The target was a type I restriction modification DNA specificity domain-containing protein from Clostridium, possibly a single domain of it.

Target sequence: MLPKYETLYLYQICEINLSSRVKTYELDPMKTYTLIDNECIDDKECKITKTKEFRGNSEDKDRFFKALKGDFILCLKQNFVKGDLTAAFIEDDEVYVTKNFAVLTPKEYINPDLIMWAFHQDYVISQIKPLNIGRNFFQVTADELSKVLIPVEIYADKNNN

Starting binder sequence: MPEDEAARRALMRTLRRIARRLEEAVESGDRREFVRVFKRFVRLMDDEEFRRRMKRLLSPEEIRAFYRQVRRLARREFRQLRRRQ

This is the structural model for those sequences.
């Protein structure tokens, strides 16, 4: 039932959780930073519609991940349903996200729109559903996502024209 | 030093050929050819030795210009794919 695709692994088209994004960084205790969590994203439009703030001296010792302009943030604790995807591209120079998100940085030669499009395809979603490790809520790991095959071309079925 | 010049010329020929084939595939609508060339290029970029060679032989500006060219071509190809959704 799935159409035949030419594919690449997700890790071949973007960097996933680069150390510069997920490793410990020093925050200025007197500075206010922008925070994006699930509530900040419109799942139908896949856009950031509001932001939150935190101070550099807050008890965020749990540490948020850093995301930079052009990064694609994708919530790992969601159902991965077409038309209702918790994901967005970062448009600001620098924001922070909760650890529920993976931070995907498209490689410089990759059209980033491919990534957003791919996570709305049944071909991709069907690979993600078996990866669930959550008990009460659907959850996947970034490592498992890295091996998901991304369709880069859909072969036209010659019988369907 | 003379070996670097030859290596640079060979690298530039390879990159230009990739860009030319991608562009020709987009212009002719040959999606299968576009993807074959694109996948080969992505595999080449996965090779750490090749990346080191690019950094040694090309300036950062040359590398970014080439990446922009590939990304623009991939964007044109993607617009055609989006029509099929």
């Amino acid at each position: 039932m799935l159409p035949k695709y030419e594919t690449l692994y997700l890790y071949q088209i973007c960097e996933i959780n680069l150390s510069s994004r997920v490793k410990t960084y020093e925050l200025d205790p007197m500075k206010t930073y922008t925070l994006i969590d699930n509530e900040c994203i419109d799942d139908k439009e896949c856009k950031i519609t509001k932001t939150k703030e935190f101070r550099g001296n807050s008890e965020d010792k749990d540490r948020f991940f850093k995301a930079l302009k052009g990064d694609f943030i994708l919530c790992l604790k969601q159902n991965f349903v077409k038309g209702d995807l918790t994901a967005a591209f970062i448009e600001d120079d620098e924001v922070y996200v909760t650890k529920n998100f993976a931070v995907l940085t498209p490689k410089e030669y990759i059209n980033p729109d491919l990534i957003m499009w791919a996570f709305h395809q049944d071909y991709v979603i069907s690979q993600i559903k078996p990866l669930n490790i959550g008990r009460n809520f659907f959850q996947v790991t970034a490592d498992e996502l890295s091996k998901v095959l991304i369709p880069v071309e859909i072969y036209a079925d010659k019988n369907n024209n | 030093m003379p070996e670097d010049e030859a290596a640079r010329r060979a690298l530039m020929r390879t990159l230009r050929r990739i860009a030319r084939r991608l562009e020709e595939a987009v212009e002719s609508g040959d999606r299968r050819e576009f993807v074959r060339v694109f996948k080969r290029f992505v595999r080449l970029m996965d090779d750490e030795e090749f990346r080191r060679r690019m950094k040694r032989l090309l300036s950062p500006e040359e590398i970014r210009a080439f990446y922009r060219q590939v990304r623009r071509l991939a964007r044109r190809e993607f617009r055609q794919l989006r029509r099929r959704q």

All structures and binding effects here were computed, and would need experiments to confirm them.

Step 1 made V35F in helix 2 of the binder, where valine lay against the target's Glu6, Val152 and Glu153. Our model estimated that the mutation diminished binding, and it was dropped. Phenylalanine kept Val152 and Glu153 but lost Glu6, against which the binder's Lys39 now packed. The ring was probably too bulky for a spot that suited a compact side chain.

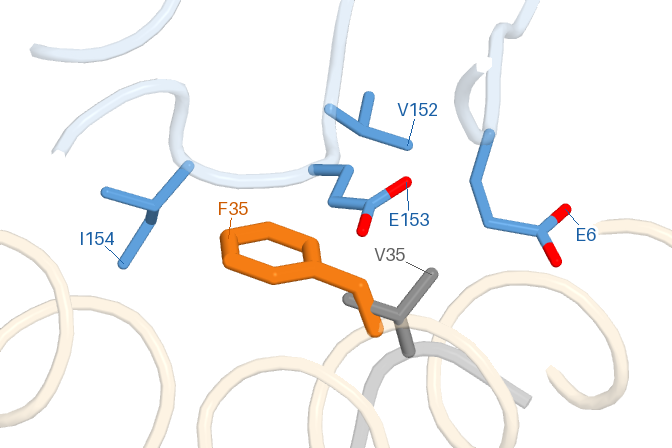
V35F beside target Glu6, Val152, Glu153 and Ile154, with the old side chain gray, the new one orange and target residues blue. Each close-up shows one of several predicted models, with close polar atoms joined by dashes; some don't hold up in repeat predictions, and the text doesn't count them.

Step 2 made F41H, replacing a helix 2 phenylalanine that rested on the target's Tyr109. The prediction flagged a large possible loss of affinity, so the parent was kept. The variant could not be placed reliably on the target. Histidine is smaller and more polar, and likely made a poor hydrophobic partner for the tyrosine ring.

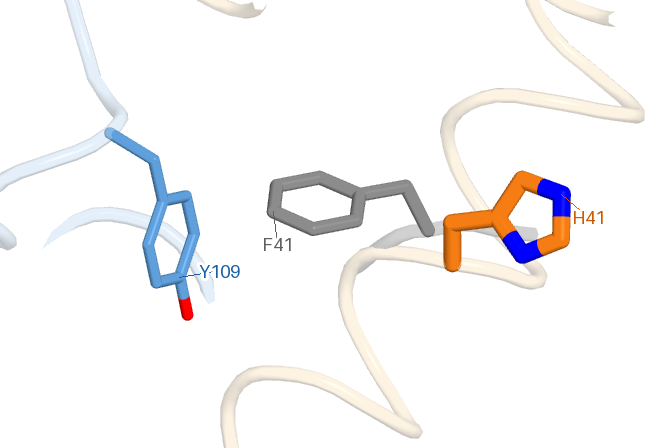
F41H next to target Tyr109.

Step 3 made R75F in helix 4, where arginine leaned on the target's Asn111. Compared with the parent, it produced looser predicted binding and was discarded. Phenylalanine only grazed Asn111, and the binder shifted on the target. A rigid, nonpolar ring seemed ill suited to this polar loop residue.

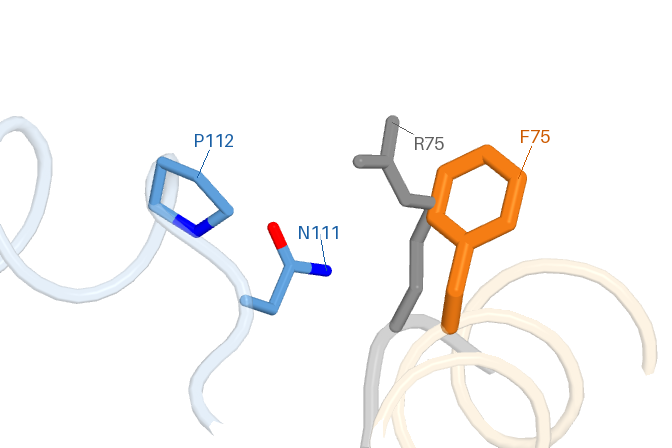
R75F with target Asn111 and Pro112.

Step 4 made R75K, replacing the same arginine beside Asn111. The variant was computed to be a probable improvement in binding and became the parent. Lysine preserved the contact, along with the positive charge and flexibility. Its slimmer tip may have fitted more easily, although no new contact accounted for the gain.

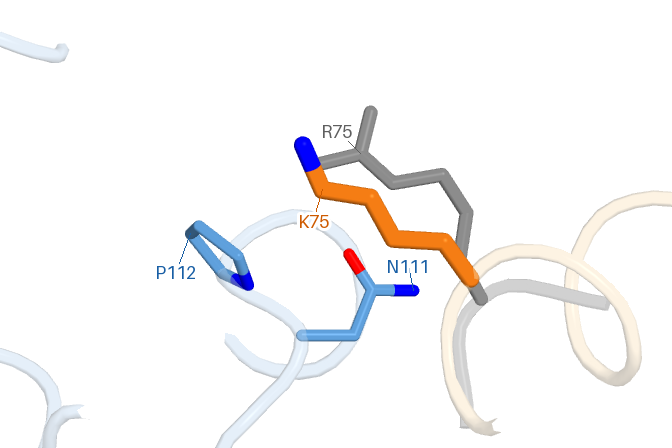
R75K with target Asn111 and Pro112.

Step 5 made M45W in helix 2, where methionine packed against the target's Tyr109. Our model estimated that this sharply diminished binding, and methionine stayed. No dependable binding position emerged. The large, stiff indole probably could not fit where a flexible chain had shared Tyr109 with neighboring binder residues.

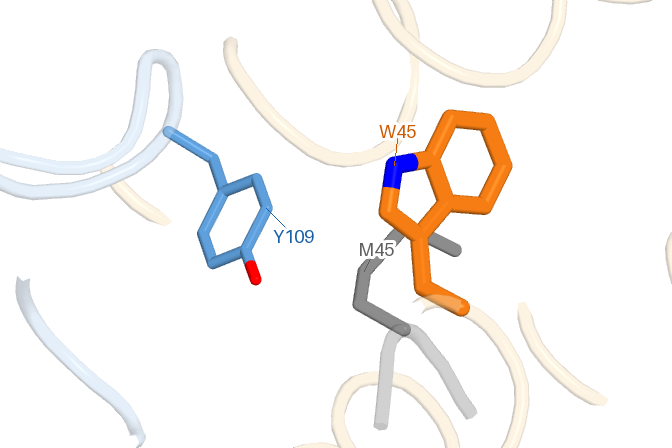
M45W next to target Tyr109.

Step 6 made A74G, removing a helix 4 methyl group that just brushed the target's Asn111. The prediction flagged a possible affinity gain, and the mutation was carried forward. Glycine was also only marginally in contact with Asn111, so the contacts left the result unexplained. Glycine usually costs helix stability, but here it may have given the target's loop a little room.

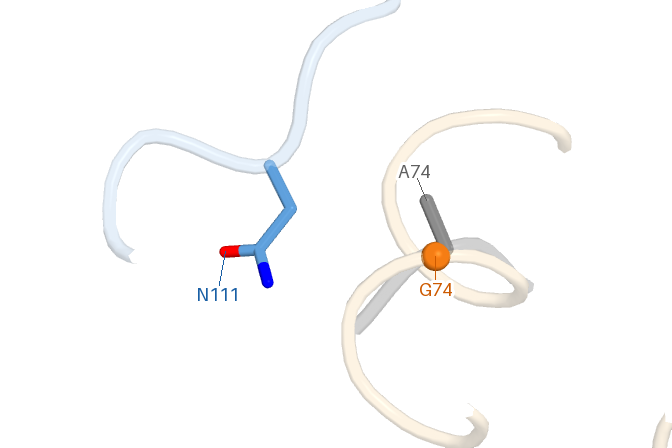
A74G next to target Asn111.

Step 7 made Y67N in helix 4, where tyrosine lay across the target's Glu108 and Tyr109. Predicted binding was about equivalent to that of the parent, which was retained. Asparagine still reached both residues, suggesting that this contact did not require an aromatic ring.

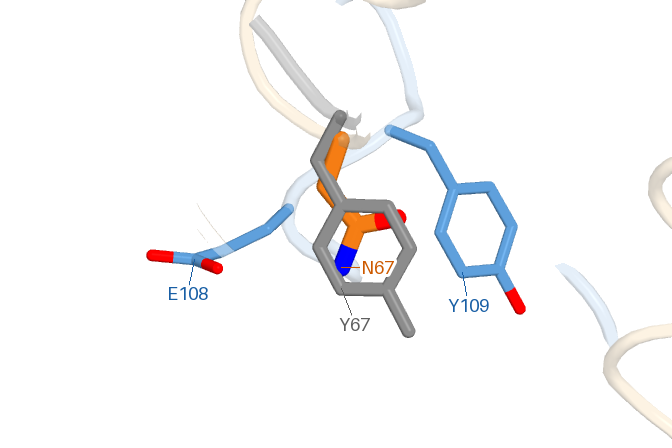
Y67N with target Glu108 and Tyr109.

Step 8 combined F41Y, R43W and R71E. The binder's Phe41 had rested on Tyr109, and Arg43 had skimmed Gln12. Its Arg71 had hydrogen-bonded to the backbone of Glu108 while lying along Tyr109, Ile110 and Pro112. The variant was predicted to be a far worse binder and was set aside. Its placement on the target was uncertain. Glutamate cannot donate arginine's hydrogen bond and might be repelled by Glu108, but no mutation could be blamed individually.

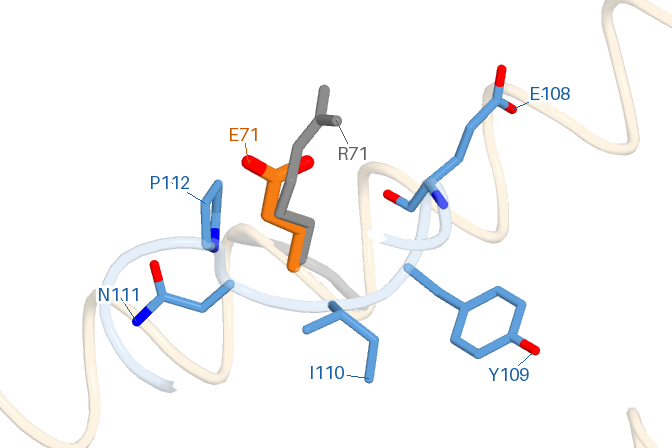
R71E overlaid on the parent's pose, with target residues Glu108 through Pro112.

Step 9 combined R32E, Y67A and R71L. In helix 2, Arg32 had lightly touched the target's Glu153 and Tyr155, while Tyr67 and Arg71 had held the loop around Glu108 and Tyr109. Our model estimated that the set greatly diminished binding, and it was rejected. Again the complex had no reliable arrangement. Losing Arg71 was a plausible cause shared with step 8, though trimming Tyr67 or placing an acid near Glu153 could also have contributed.

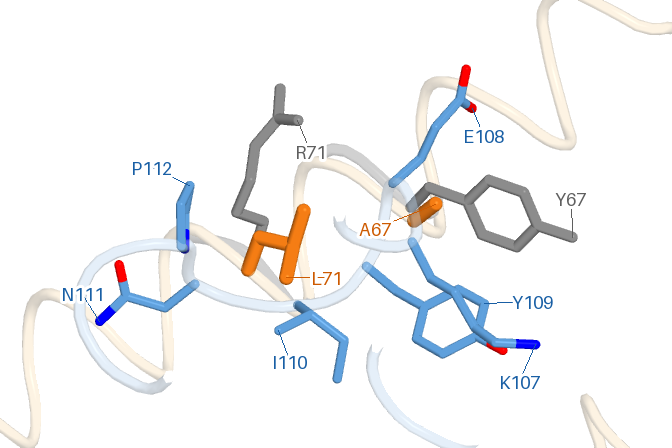
R71L and Y67A overlaid on the parent's pose, with target residues Lys107 through Pro112.

Step 10 made R82K near the end of helix 4, where arginine had no lasting contact with the target. The prediction flagged it as possibly neutral for affinity, and the parent stood. Lysine also stayed clear of the target, so the exchange of basic residues presumably had little to affect.

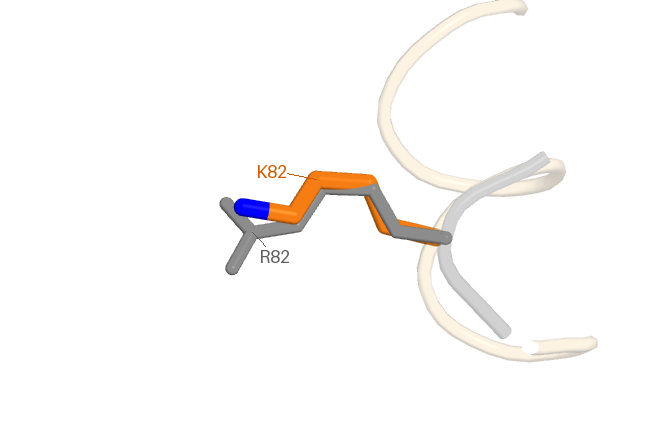
R82K, with no target residue near enough to be drawn.

Step 11 made R32Q, replacing the arginine that brushed the target's Glu153 and Tyr155. Against the parent, it produced roughly equivalent predicted binding and was not adopted. Glutamine made no persistent contact, which suggested that those light touches had contributed little.

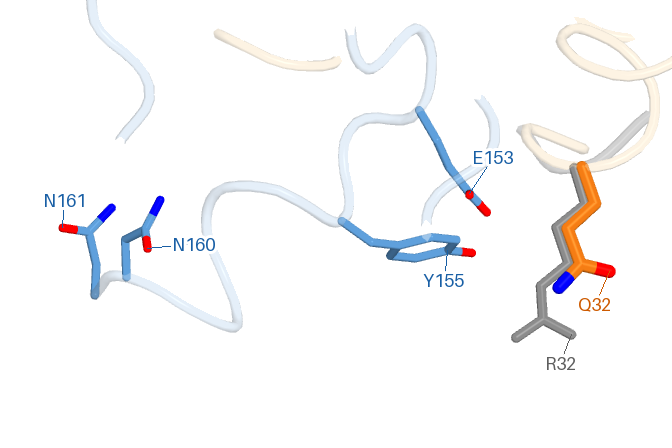
R32Q with target Glu153, Tyr155, Asn160 and Asn161.

Step 12 combined K39V, L81V and R82K. In helix 2, Lys39 had formed a salt bridge with the target's Glu6, hydrogen-bonded to the Thr7 backbone and packed against Glu6, Leu8 and Val152. In helix 4, Leu81 had touched Ile154, while Arg82 had no regular partner. The variant was computed to be a probably better binder, and all three mutations entered the parent.

Val39 packed on Glu6 and Leu8, and the binder's Arg43, one turn along the helix, took over the salt bridge and backbone hydrogen bond. Val81 and the binder's Phe78 both settled against Tyr155, while Lys82 remained free. The valines may have improved hydrophobic packing without sacrificing the polar links. Since R82K alone had been neutral, they were the likelier source of the gain, but their effects could not be separated.

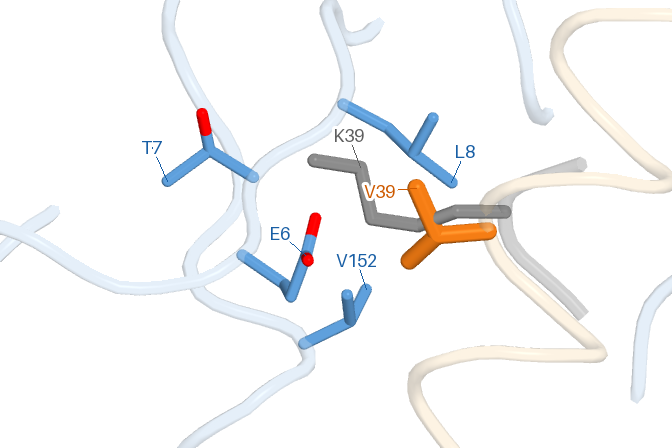
K39V with target Glu6, Thr7, Leu8 and Val152.

Step 13 made R31P early in helix 2, where arginine now touched the target's Ala156. Our model estimated that binding hardly changed, and arginine was kept. Proline made the same contact. The charge was apparently dispensable, and proline is often tolerated in the first turn of a helix.

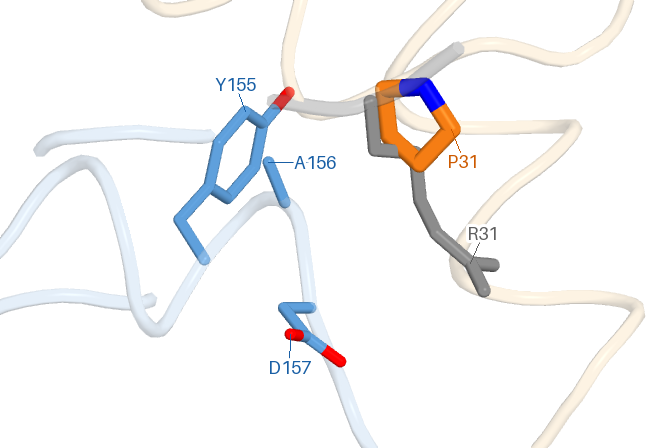
R31P with target Tyr155, Ala156 and Asp157.

Step 14 made R43N, replacing the arginine that now paired with the target's Glu6 and the Thr7 backbone. The prediction flagged little likely effect on affinity, leaving the parent in place. Asparagine gave up both links but hydrogen-bonded to Gln12, and the binder's Phe38 gained contact with Leu8. These new interactions may have offset the loss.

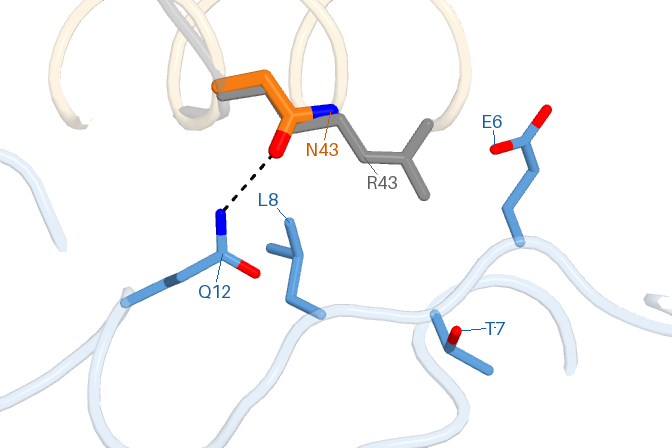
R43N with target Glu6, Thr7, Leu8 and Gln12.

Step 15 combined F41Y, V42T and F78W. The binder's Phe41 had packed on Tyr109, Val42 on Leu8 and Gln12, and Phe78 on Asp113, Trp117 and Tyr155. Relative to the parent, the set produced looser predicted binding and was dropped.

Tyr41 kept its packing and added a hydrogen bond to the Tyr109 backbone, and Thr42 retained valine's partners. Trp78 exchanged Trp117 for Asn111 and Leu114. Elsewhere in the binder, Val35 moved from Glu153 to Tyr155 and Phe38 from Ile110 to Leu114, Arg71 gained a backbone hydrogen bond with Asn111, and Arg32 lost a salt bridge it had formed with Glu153. Added polarity and bulk may have disturbed the fit by more than the new hydrogen bonds repaid, though no single mutation was isolated.

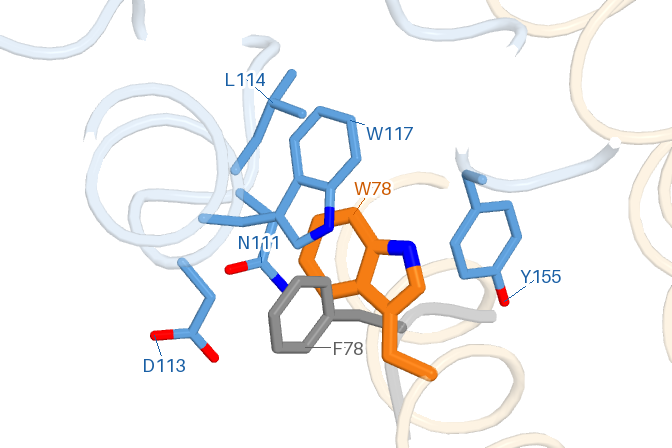
F78W with target Asn111, Asp113, Leu114, Trp117 and Tyr155.

Step 16 made F41M, again replacing the phenylalanine on the target's Tyr109. It was computed to be a probably neutral change for binding and was not carried forward. Methionine maintained the packing. Taken with the histidine and tyrosine variants, this suggested that a nonpolar side chain mattered more here than an aromatic one.

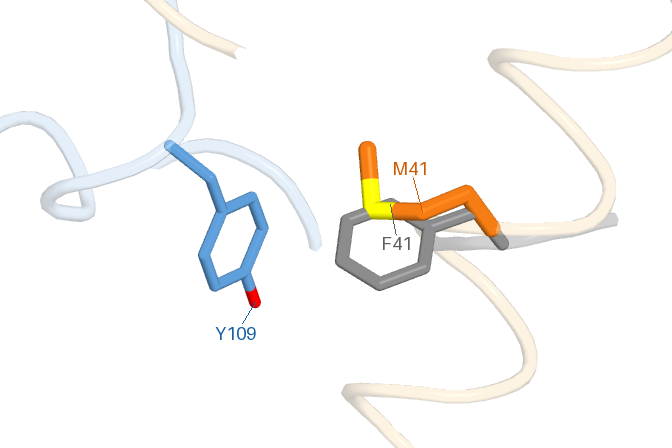
F41M next to target Tyr109.

Step 17 made F38G, removing a helix 2 ring that lay against the target's Ile110. Our model estimated that binding stayed about the same, and the parent was unchanged. Glycine had no stable contact. The binder's Arg71 stopped packing on Ile110, but gained packing on Glu108 and hydrogen bonds to the backbones of Lys107 and Ile110, which may have compensated for the missing ring.

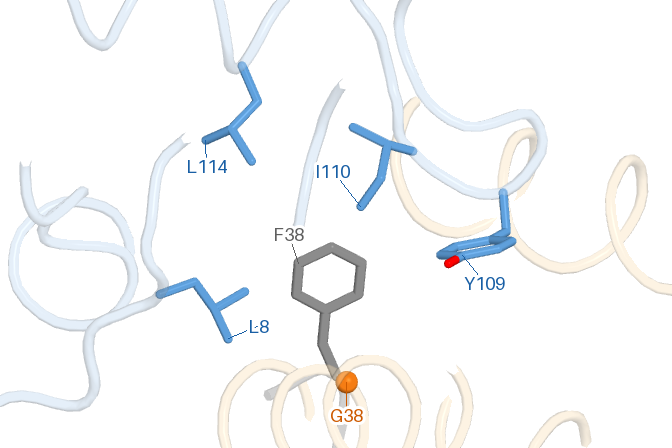
F38G with target Leu8, Tyr109, Ile110 and Leu114.

Step 18 combined R31N, Y67N and V81T. The binder's Arg31 had touched Ala156, Tyr67 had covered Glu108 and Tyr109, and Val81 had rested on Tyr155. The prediction flagged no clear change in affinity, so none was kept. Both asparagines preserved the earlier contacts, while Thr81 only grazed Tyr155. The binder's Val42 gained contact with Tyr109, and Arg71 lost its hydrogen bond to the Glu108 backbone. These shifts may have balanced out, and positions 31 and 67 had already tolerated single mutations.

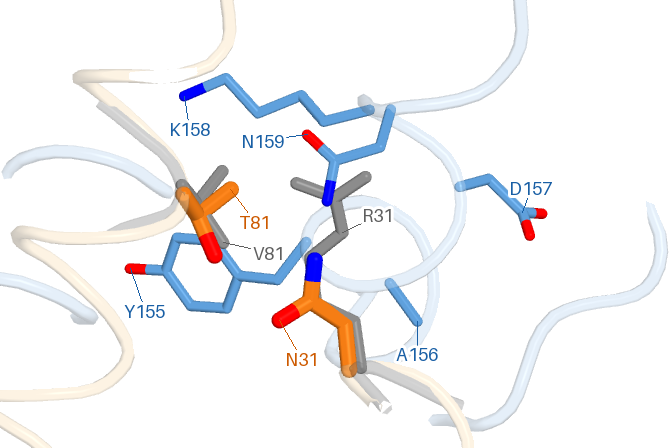
R31N and V81T with target residues Tyr155 through Asn159.

The best design was the parent from step 12, carrying K39V, A74G, R75K, L81V and R82K. It was predicted to bind far better than the starting design, with a confidently modelled interface.

Final binder sequence: MPEDEAARRALMRTLRRIARRLEEAVESGDRREFVRVFVRFVRLMDDEEFRRRMKRLLSPEEIRAFYRQVRRLGKREFRQVKRRQ

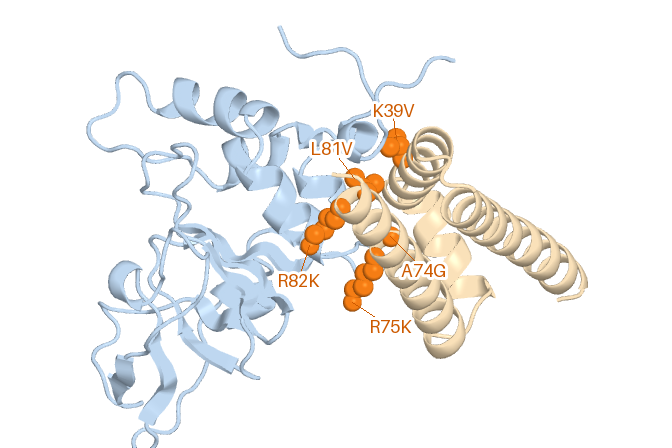
The final complex, with the target pale blue, the binder pale orange and side chains that differ from the start as orange spheres.

Overall, the predictions favored a binder that used helices 2 and 4 to surround the target's Tyr109 with Phe41, Met45, Tyr67, Val70 and Arg71. Position 41 suited nonpolar phenylalanine or methionine, and position 45 suited flexible methionine. Arg71 appeared worth keeping for its reach along the loop and its backbone hydrogen bonding, although it was never mutated alone.

Compact valines at binder positions 35, 39 and 42 covered the target's Glu6, Leu8, Gln12 and Val152, with Arg43 and Asp46 supplying polar links. The models preferred glycine at 74 and lysine at 75 beside Asn111, and the best design placed Phe78 and Val81 against Tyr155, with Phe78 also reaching Trp117. Positions 31, 32, 38, 43, 67 and 82 tolerated the single substitutions tried.

The predictions argued against histidine at 41 and against large rings such as phenylalanine at 35 or 75 and tryptophan at 45. They also disfavored the combinations that removed Arg71 or introduced Tyr41.